A binder for this site has to cover nonpolar side chains that lie among charged ones. Burying leucine or an aromatic ring is generally favorable, but taking water away from lysine or glutamate is costly unless a polar partner replaces it. The target is an NTF2-related export protein from Baetidae, possibly a single domain of it, and the binder is a 65-residue miniprotein.

Target sequence: MNKSQRDKNDLACQAADEFCKLYYECMDKTRHLINKLYLDSGLMVYNGTGVSGKDNIQKFIAELPATSHTISSLDAQPISEFAVGQQSTLTILIAGNVRIADRKPAYFVQDFTVTVHDSKWRIVSDCFRLQEPMT

Starting binder sequence: PPPRYREVEVELAGVRYRFYYDENDPFGFFQYLFDFIENNFSGDDADDAFDAAIDLFLELIRQAQ

Predicted complex (target, then binder):
């Protein structure tokens, strides 16, 4: 990885970090605003359940129990121009813990694909999965 | 790194405000703005102001690119 690419990756990680802080602040505290972070045509997979469109995503999220997320790790990477053209698009991989309602914290992983639309980062798609130990 | 303050103007529910924020901590500014809105607006005006605050935050983090 050359110096120019390393600088781009560093900026991508900074942007992803700030975006995800916003995402979980909204999800945990002002959940009714979460749909603003998705493209109109946004896609979500939540523990294997697929949801299409930001209005449907909002409805689905609104029915989930209250959550409290803690990020343990975040990795972000720009998607190559060969895959997306001139579009500024990032992949973000998150691992952490979530407390759902009064239950014990559980491990989760979540990935996002975010792109710049109308000069703002928006979610193209995300995938959330609660993690259980393999035994 | 040390704080580097910048001025920003934002319209919240039809009223213009001027804030100073640390360029190195845009999320801290967003949390401050969130609290400010909770304390100064209610109902539909608060929802409009939160919407504007999210737009401003998304713009600030993109400009840092």
């Amino acid at each position: 990885m050359n110096k120019s690419q390393r600088d781009k990756n560093d900026l991508a990680c900074q942007a992803a970090d700030e975006f995800c802080k916003l995402y979980y602040e909204c999800m945990d505290k002002t959940r009714h605003l979460i749909n603003k972070l998705y493209l109109d045509s946004g896609l979500m997979v939540y523990n294997g359940t697929g949801v299409s469109g930001k209005d449907n995503i909002q409805k689905f999220i609104a029915e989930l129990p209250a959550t409290s997320h803690t990020i343990s790790s975040l990795d972000a990477q720009p998607i190559s121009e060969f895959a997306v053209g001139q579009q500024s698009t990032l992949t973000i991989l998150i691992a952490g813990n979530v407390r759902i309602a009064d239950r014990k914290p559980a491990y989760f992983v979540q990935d996002f694909t975010v792109t710049v639309h109308d000069s703002k980062w928006r979610i193209v798609s995300d995938c959330f999965r609660l993690q259980e130990p393999m035994t | 790194p040390p704080p580097r303050y910048r001025e920003v103007e934002v319209e919240l529910a039809g009223v213009r405000y001027r804030f100073y924020y640390d360029e190195n901590d845009p999320f801290g500014f967003f949390q401050y703005l969130f609290d400010f809105i909770e304390n100064n607006f209610s109902g539909d005006d608060a929802d409009d102001a939160f919407d504007a605050a999210i737009d401003l935050f998304l713009e600030l983090i993109r400009q840092a690119q």

All structures and effects on binding described here come from computation, not measurement.

The site consists of helical target residues, including E18, F19, L22, L33 and K36, and strand residues such as K120, W121 and R122. The binder meets it with two helices. Each mutant is made from the best binder so far, called the working design, and is compared with it.

## Mutant 1: D51->Y

The D51->Y mutant is predicted to be about equivalent to the starting design. D51, on the binder's second helix, forms a salt bridge with target K36. Tyrosine gives up the charge pair but lies against both K36 and L33, and binder F34 also reaches L33. Added nonpolar contact may offset the lost bridge. The mutation is not kept.

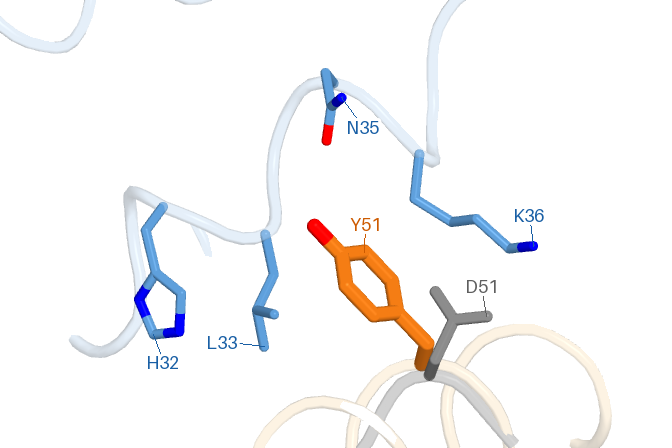
D51->Y beside target H32, L33, N35 and K36, with the old side chain in gray, the new one in orange and target residues in blue. Each close-up shows one of several predicted models, with close polar atoms joined by dashes; the discussion ignores those that don't recur across predictions.

## Mutant 2: F57->I

F57->I makes for a far worse binder in the prediction. The ring of F57, on the second helix, rests on target E18 and L22. With isoleucine there is no reliable bound structure to inspect. Both residues are hydrophobic, so the shorter, branched side chain probably lacks the reach or flat face needed here.

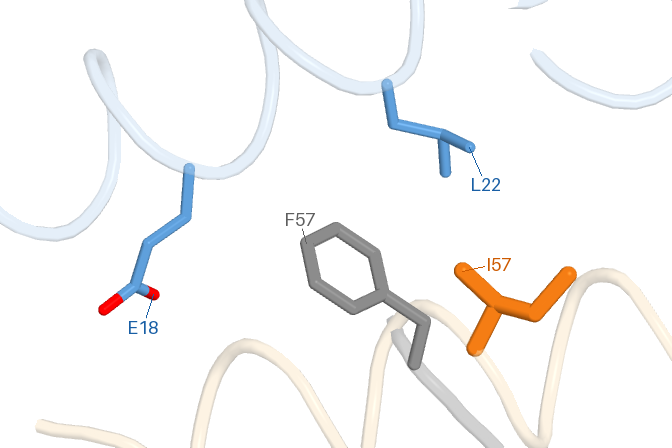
F57->I with target E18 and L22.

## Mutant 3: I61->V

I61->V appears to compromise predicted binding severely. I61, late in the second helix, sits against target E18, F19 and W121. Valine is only one methylene group smaller, yet the complex can no longer be modelled with confidence. This suggests a close fit that tolerates little empty space.

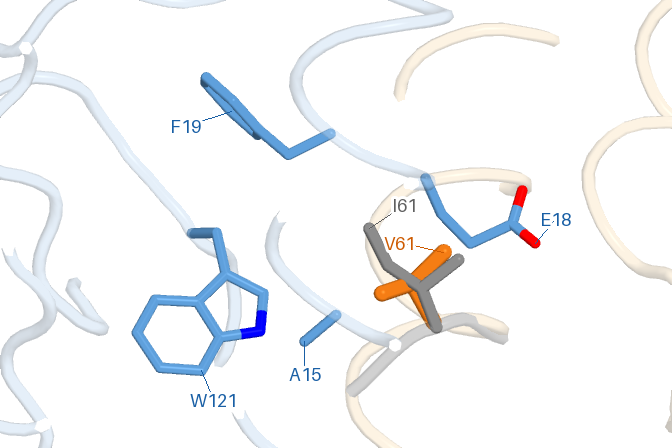
I61->V with target A15, E18, F19 and W121.

## Mutant 4: I54->K

The I54->K change is expected to hurt binding greatly. I54, in the middle of the second helix, touches target L22, L33 and K36, whereas the lysine mutant finds no dependable placement. A positive charge between leucines and beside another lysine is likely to be both poorly hydrated and repelled.

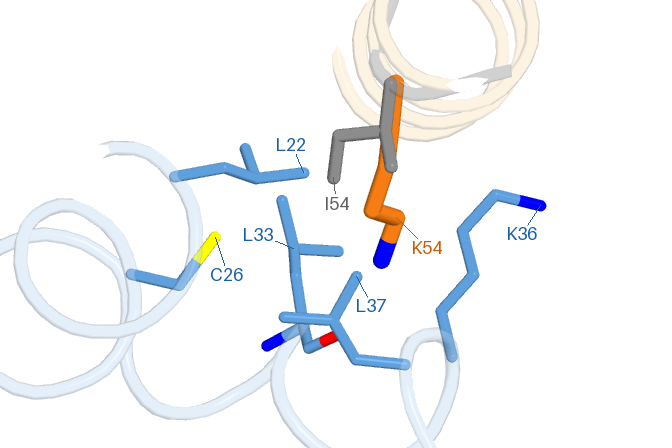
I54->K, laid onto the earlier design's pose, with target L22, C26, L33, K36 and L37.

## Mutant 5: F34->L and F57->W

With F34->L and F57->W, the binder is predicted to associate less readily than the working design. F34, on the first helix, leans on target T30, which leucine only grazes. W57 keeps the contacts with target E18 and L22, but binder P26 leaves E18, and binder Q65 loses its hydrogen bond to the backbone of target L11. The smaller side chain, the larger ring or both could be responsible.

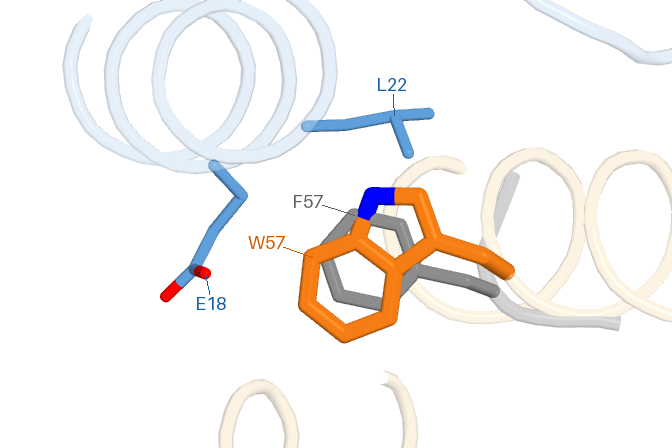
F57->W with target E18 and L22.

## Mutant 6: P26->K and I61->N

Compared with the working design, P26->K with I61->N is computed to be far worse. P26, on the first helix, ordinarily touches target E18, as does I61, and the mutant yields no trustworthy complex. Asparagine puts a short polar group where isoleucine meets the target's F19 and W121 rings. That is a plausible cause, but the loss of proline may also contribute.

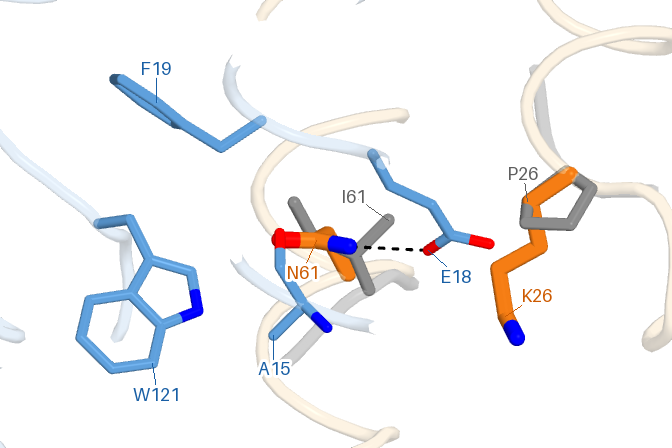
I61->N and P26->K, with target A15, E18, F19 and W121.

## Mutant 7: Q31->H and I61->H

Together, Q31->H and I61->H make for a much weaker predicted binder. Q31, on the first helix, only brushes target E25, and the mutant's bound position is uncertain. Suspicion falls on the more engaged position 61, where a flat, polar ring replaces branched hydrocarbon, although the effects cannot be separated.

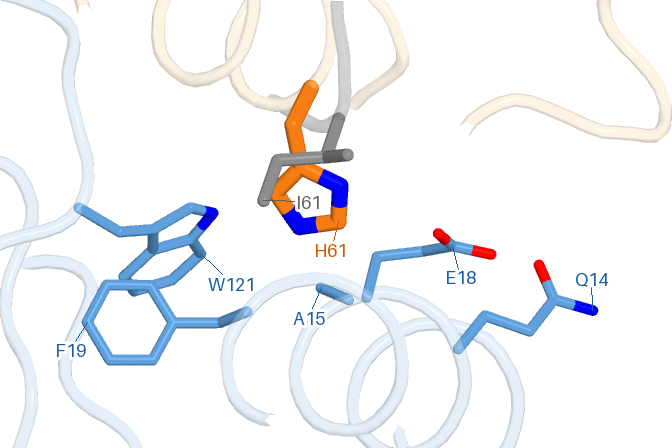
I61->H, laid onto the earlier design's pose, with target Q14, A15, E18, F19 and W121.

## Mutant 8: L58->F

L58->F appears to be neutral for predicted binding. On the second helix, L58 contacts target F19, L22 and K120, and phenylalanine exchanges K120 for W121. Elsewhere, binder D47 gains a salt bridge with target K36, while binder I54 loses target L22 and L33. The ring seems to fit by redistributing contacts, and leucine stays.

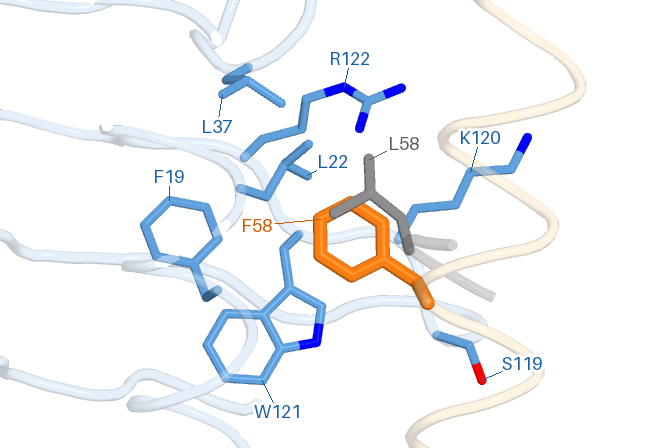
L58->F with target F19, L22, L37, K120 and W121.

## Mutant 9: D51->E

The D51->E change is predicted to help binding. Glutamate keeps the negative charge and, being longer, touches target L33 as well as K36, although this model lacks aspartate's salt bridge. Tyrosine also reaches L33 without benefit, so that contact alone is no explanation. Reach combined with charge near target lysine may be what counts. E51 enters the working design.

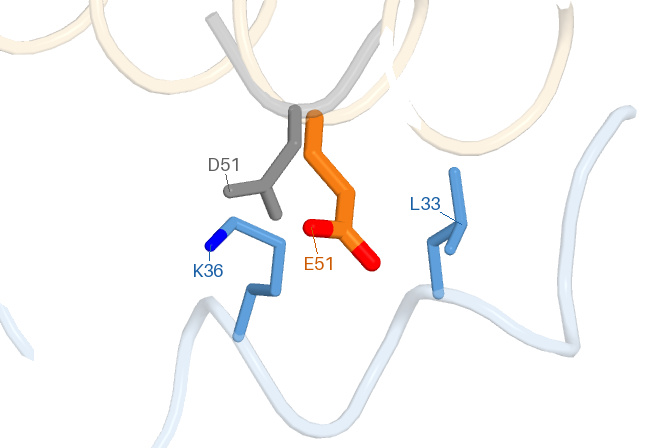
D51->E with target L33 and K36.

## Mutant 10: R62->F

With R62->F, the binder is expected to associate far more readily. R62, near the end of the second helix, lies against target V116 and S119. Phenylalanine instead settles on A15, L90 and W121, a nonpolar patch that should suit a ring better than a charged group. Binder F27 also gains contact with target L22 and a backbone hydrogen bond to E18, though binder I54 leaves target L22 and C26. F62 is carried forward.

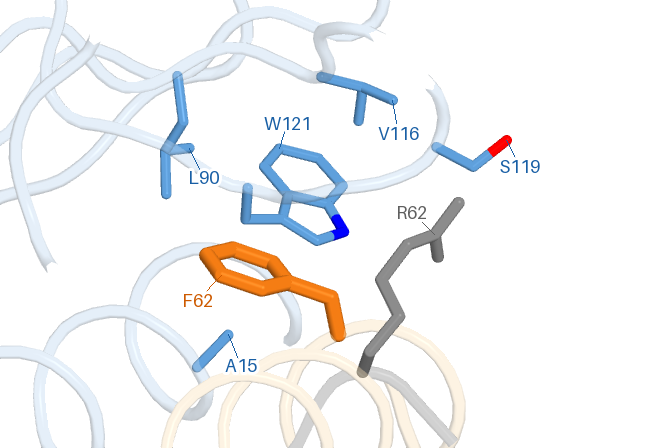
R62->F with target A15, L90, V116, S119 and W121.

## Mutant 11: F27->R and D47->W

Relative to the new working design, F27->R with D47->W is predicted to be far worse. F27, on the first helix, covers target K21, L22 and E25, while D47, on the second, pairs with target K36. No convincing complex emerges. Placing a charge over leucine and removing a salt bridge could each be costly.

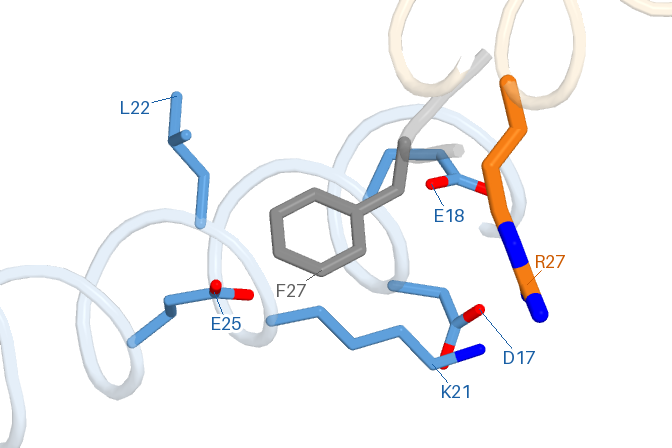
F27->R with target D17, E18, K21, L22 and E25.

## Mutant 12: F27->L

F27->L makes for a far poorer binder in the model. Leucine still touches target K21 and E25, but loses L22 and the backbone hydrogen bond to E18. Binder E51 also loses a salt bridge to target K36, and a new hydrogen bond from binder Q31 to target E25 does not compensate. Since this mutation stands alone, it suggests that position 27 needs the ring's breadth as well as hydrophobicity.

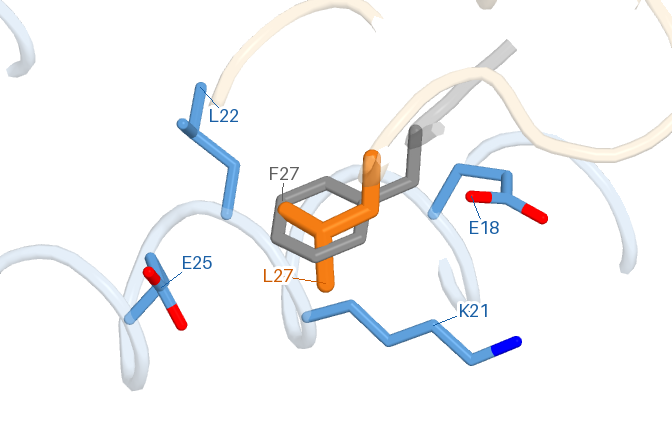
F27->L with target E18, K21, L22 and E25.

## Mutant 13: F30->I and D47->Y

F30->I with D47->Y appears to weaken predicted binding. Position 30, on the first helix, keeps its contact with target L22, but Y47 merely rests on target K36 where aspartate forms a salt bridge. Binder F34, I54 and L58 lose target T30, L37 and L22, respectively. The missing charge may matter, as may isoleucine's branching, which is less favorable in a helix.

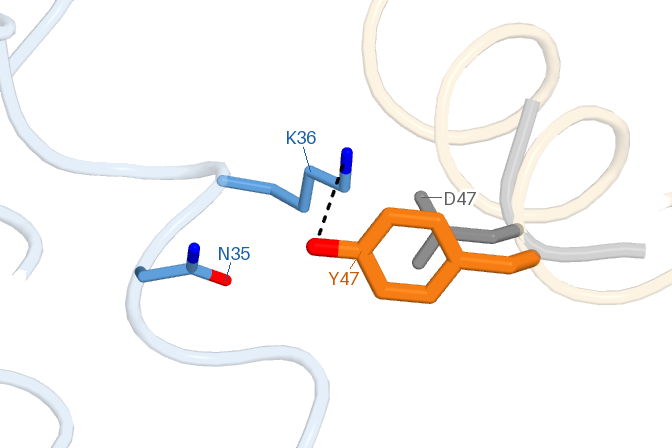
D47->Y with target N35 and K36.

## Mutant 14: N39->E

The N39->E change is computed to be neutral for binding. This first-helix position makes no lasting contact with the target as either residue, so the added charge presumably has no partner. N39 stays.

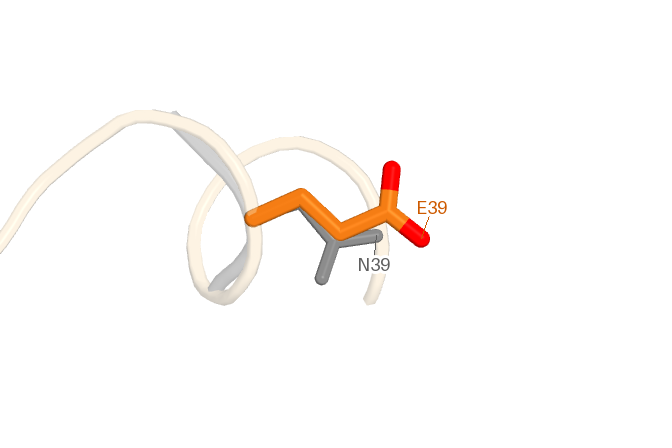
N39->E, with no target residue close enough to be drawn.

## Mutant 15: F30->L and E51->D

Carrying F30->L and E51->D, the binder is predicted to associate about as readily as the working design. L30 still touches target L22, which binder F34 now reaches in place of T30. E51 bridges target K36 and R122 in the working design, whereas D51 bridges only K36, but binder D47 and F50 make new contacts with that lysine. Gains may balance losses, and neither mutation is kept.

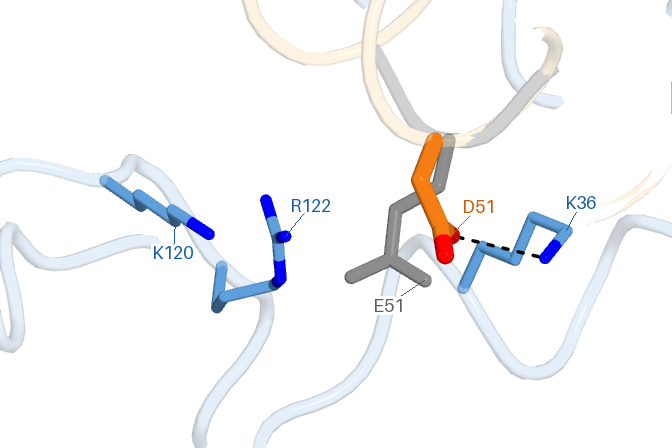
E51->D with target K36, K120 and R122.

## Mutant 16: F34->Y and F57->Y

Compared with the working design, F34->Y with F57->Y is predicted to be better. Each mutation adds a hydroxyl to an existing ring. Y34 keeps the contacts with target T30 and L33. Y57 stays on target E18 and L22 and adds hydrogen bonds to E18, including its backbone. These bonds offer a reasonable explanation, though neither mutation is tested alone. Both are carried forward.

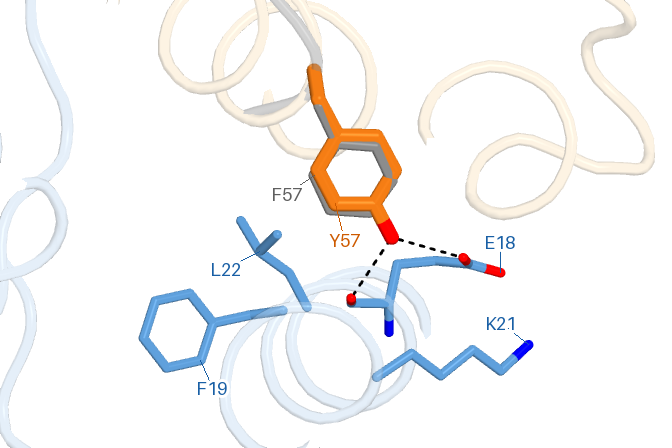
F57->Y with target E18, F19, K21 and L22.

## Mutant 17: I61->Q

I61->Q makes for a much worse predicted binder. Isoleucine touches target E18 and F19, but glutamine retains only E18, and binder F27 loses its backbone hydrogen bond to that residue. An amide seems a poor substitute for hydrocarbon against the F19 ring, consistent with the asparagine and histidine mutants.

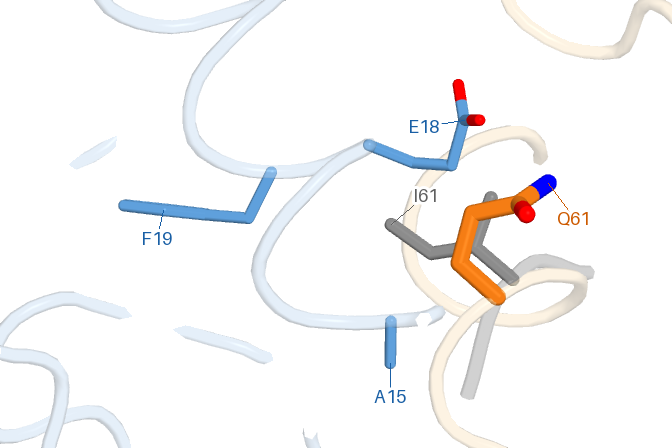
I61->Q with target A15, E18 and F19.

## Mutant 18: D55->N and I61->L

D55->N with I61->L appears to compromise predicted binding heavily. D55, on the second helix, forms salt bridges with target K120 and R122, while neutral asparagine only touches K120. L61 keeps target E18 and F19, but binder F27 loses target L22 and its hydrogen bond to E18, and binder Y34 leaves target L33. Lost charge, altered branching or both may unsettle the interface.

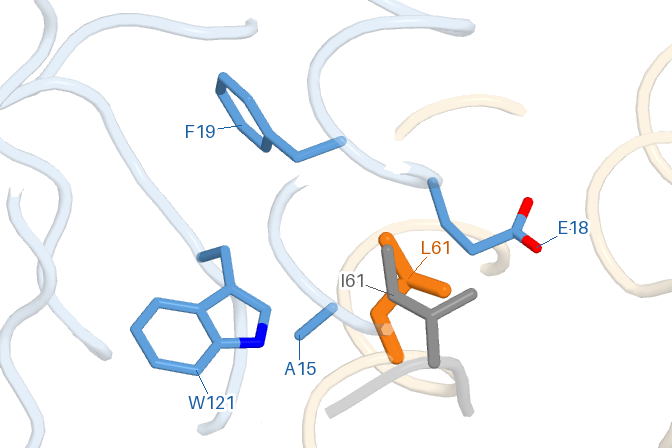
I61->L with target A15, E18, F19 and W121.

## Mutant 19: F62->R

The F62->R change is expected to hurt binding. Arginine returns to target V116 and S119, keeping W121 but abandoning A15 and L90. Binder F27 loses the contacts with target E18 and L22 that arrived with F62, and a new hydrogen bond from binder Y34 to target T30 does not make up the difference. This reversal supports the inference that the ring helps seat both helices. F62 stays.

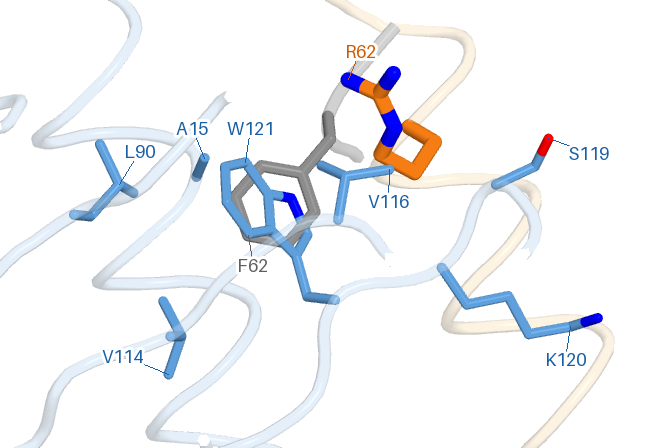
F62->R with target A15, L90, V116, S119 and W121.

## What the target asks of a binder

The best design overall is mutant 16, which carries F34->Y, D51->E, F57->Y and R62->F. Its interface is modelled with confidence, and it is predicted to bind far better than the starting design.

Final binder sequence: PPPRYREVEVELAGVRYRFYYDENDPFGFFQYLYDFIENNFSGDDADDAFEAAIDLYLELIFQAQ

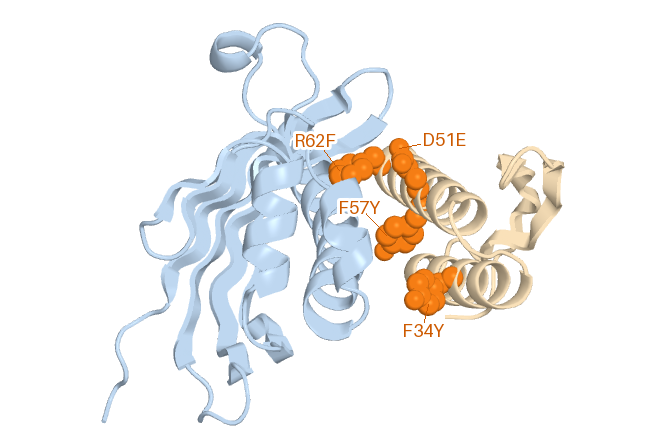
The final complex, with the target in pale blue, the binder in pale orange and side chains that differ from the start as orange spheres.

The predictions favor a closely fitted nonpolar center. Binder F27 covers target L22 and its charged neighbors, F62 covers target A15, L90 and W121, and I61 fits against target F19. Position 54 suits a hydrophobic residue, and position 58 accepts leucine or phenylalanine. At position 57 they favor a ring over target L22, with tyrosine, modelled together with Y34, also supplying hydrogen bonds to target E18.

Beside this center, the favored design sets acidic residues at binder positions 47, 51 and 55 against target K36, K120 and R122. Evidence for each charge is less direct, since positions 47 and 55 change only in double mutants and position 51 tolerates tyrosine in the starting design.

The predictions argue against replacing the rings at 27 or 57 with aliphatic side chains, placing positive charge at 54 or 62, and shortening I61 or making it polar. On this target, even a replacement that stays hydrophobic can be costly if its size or shape differs.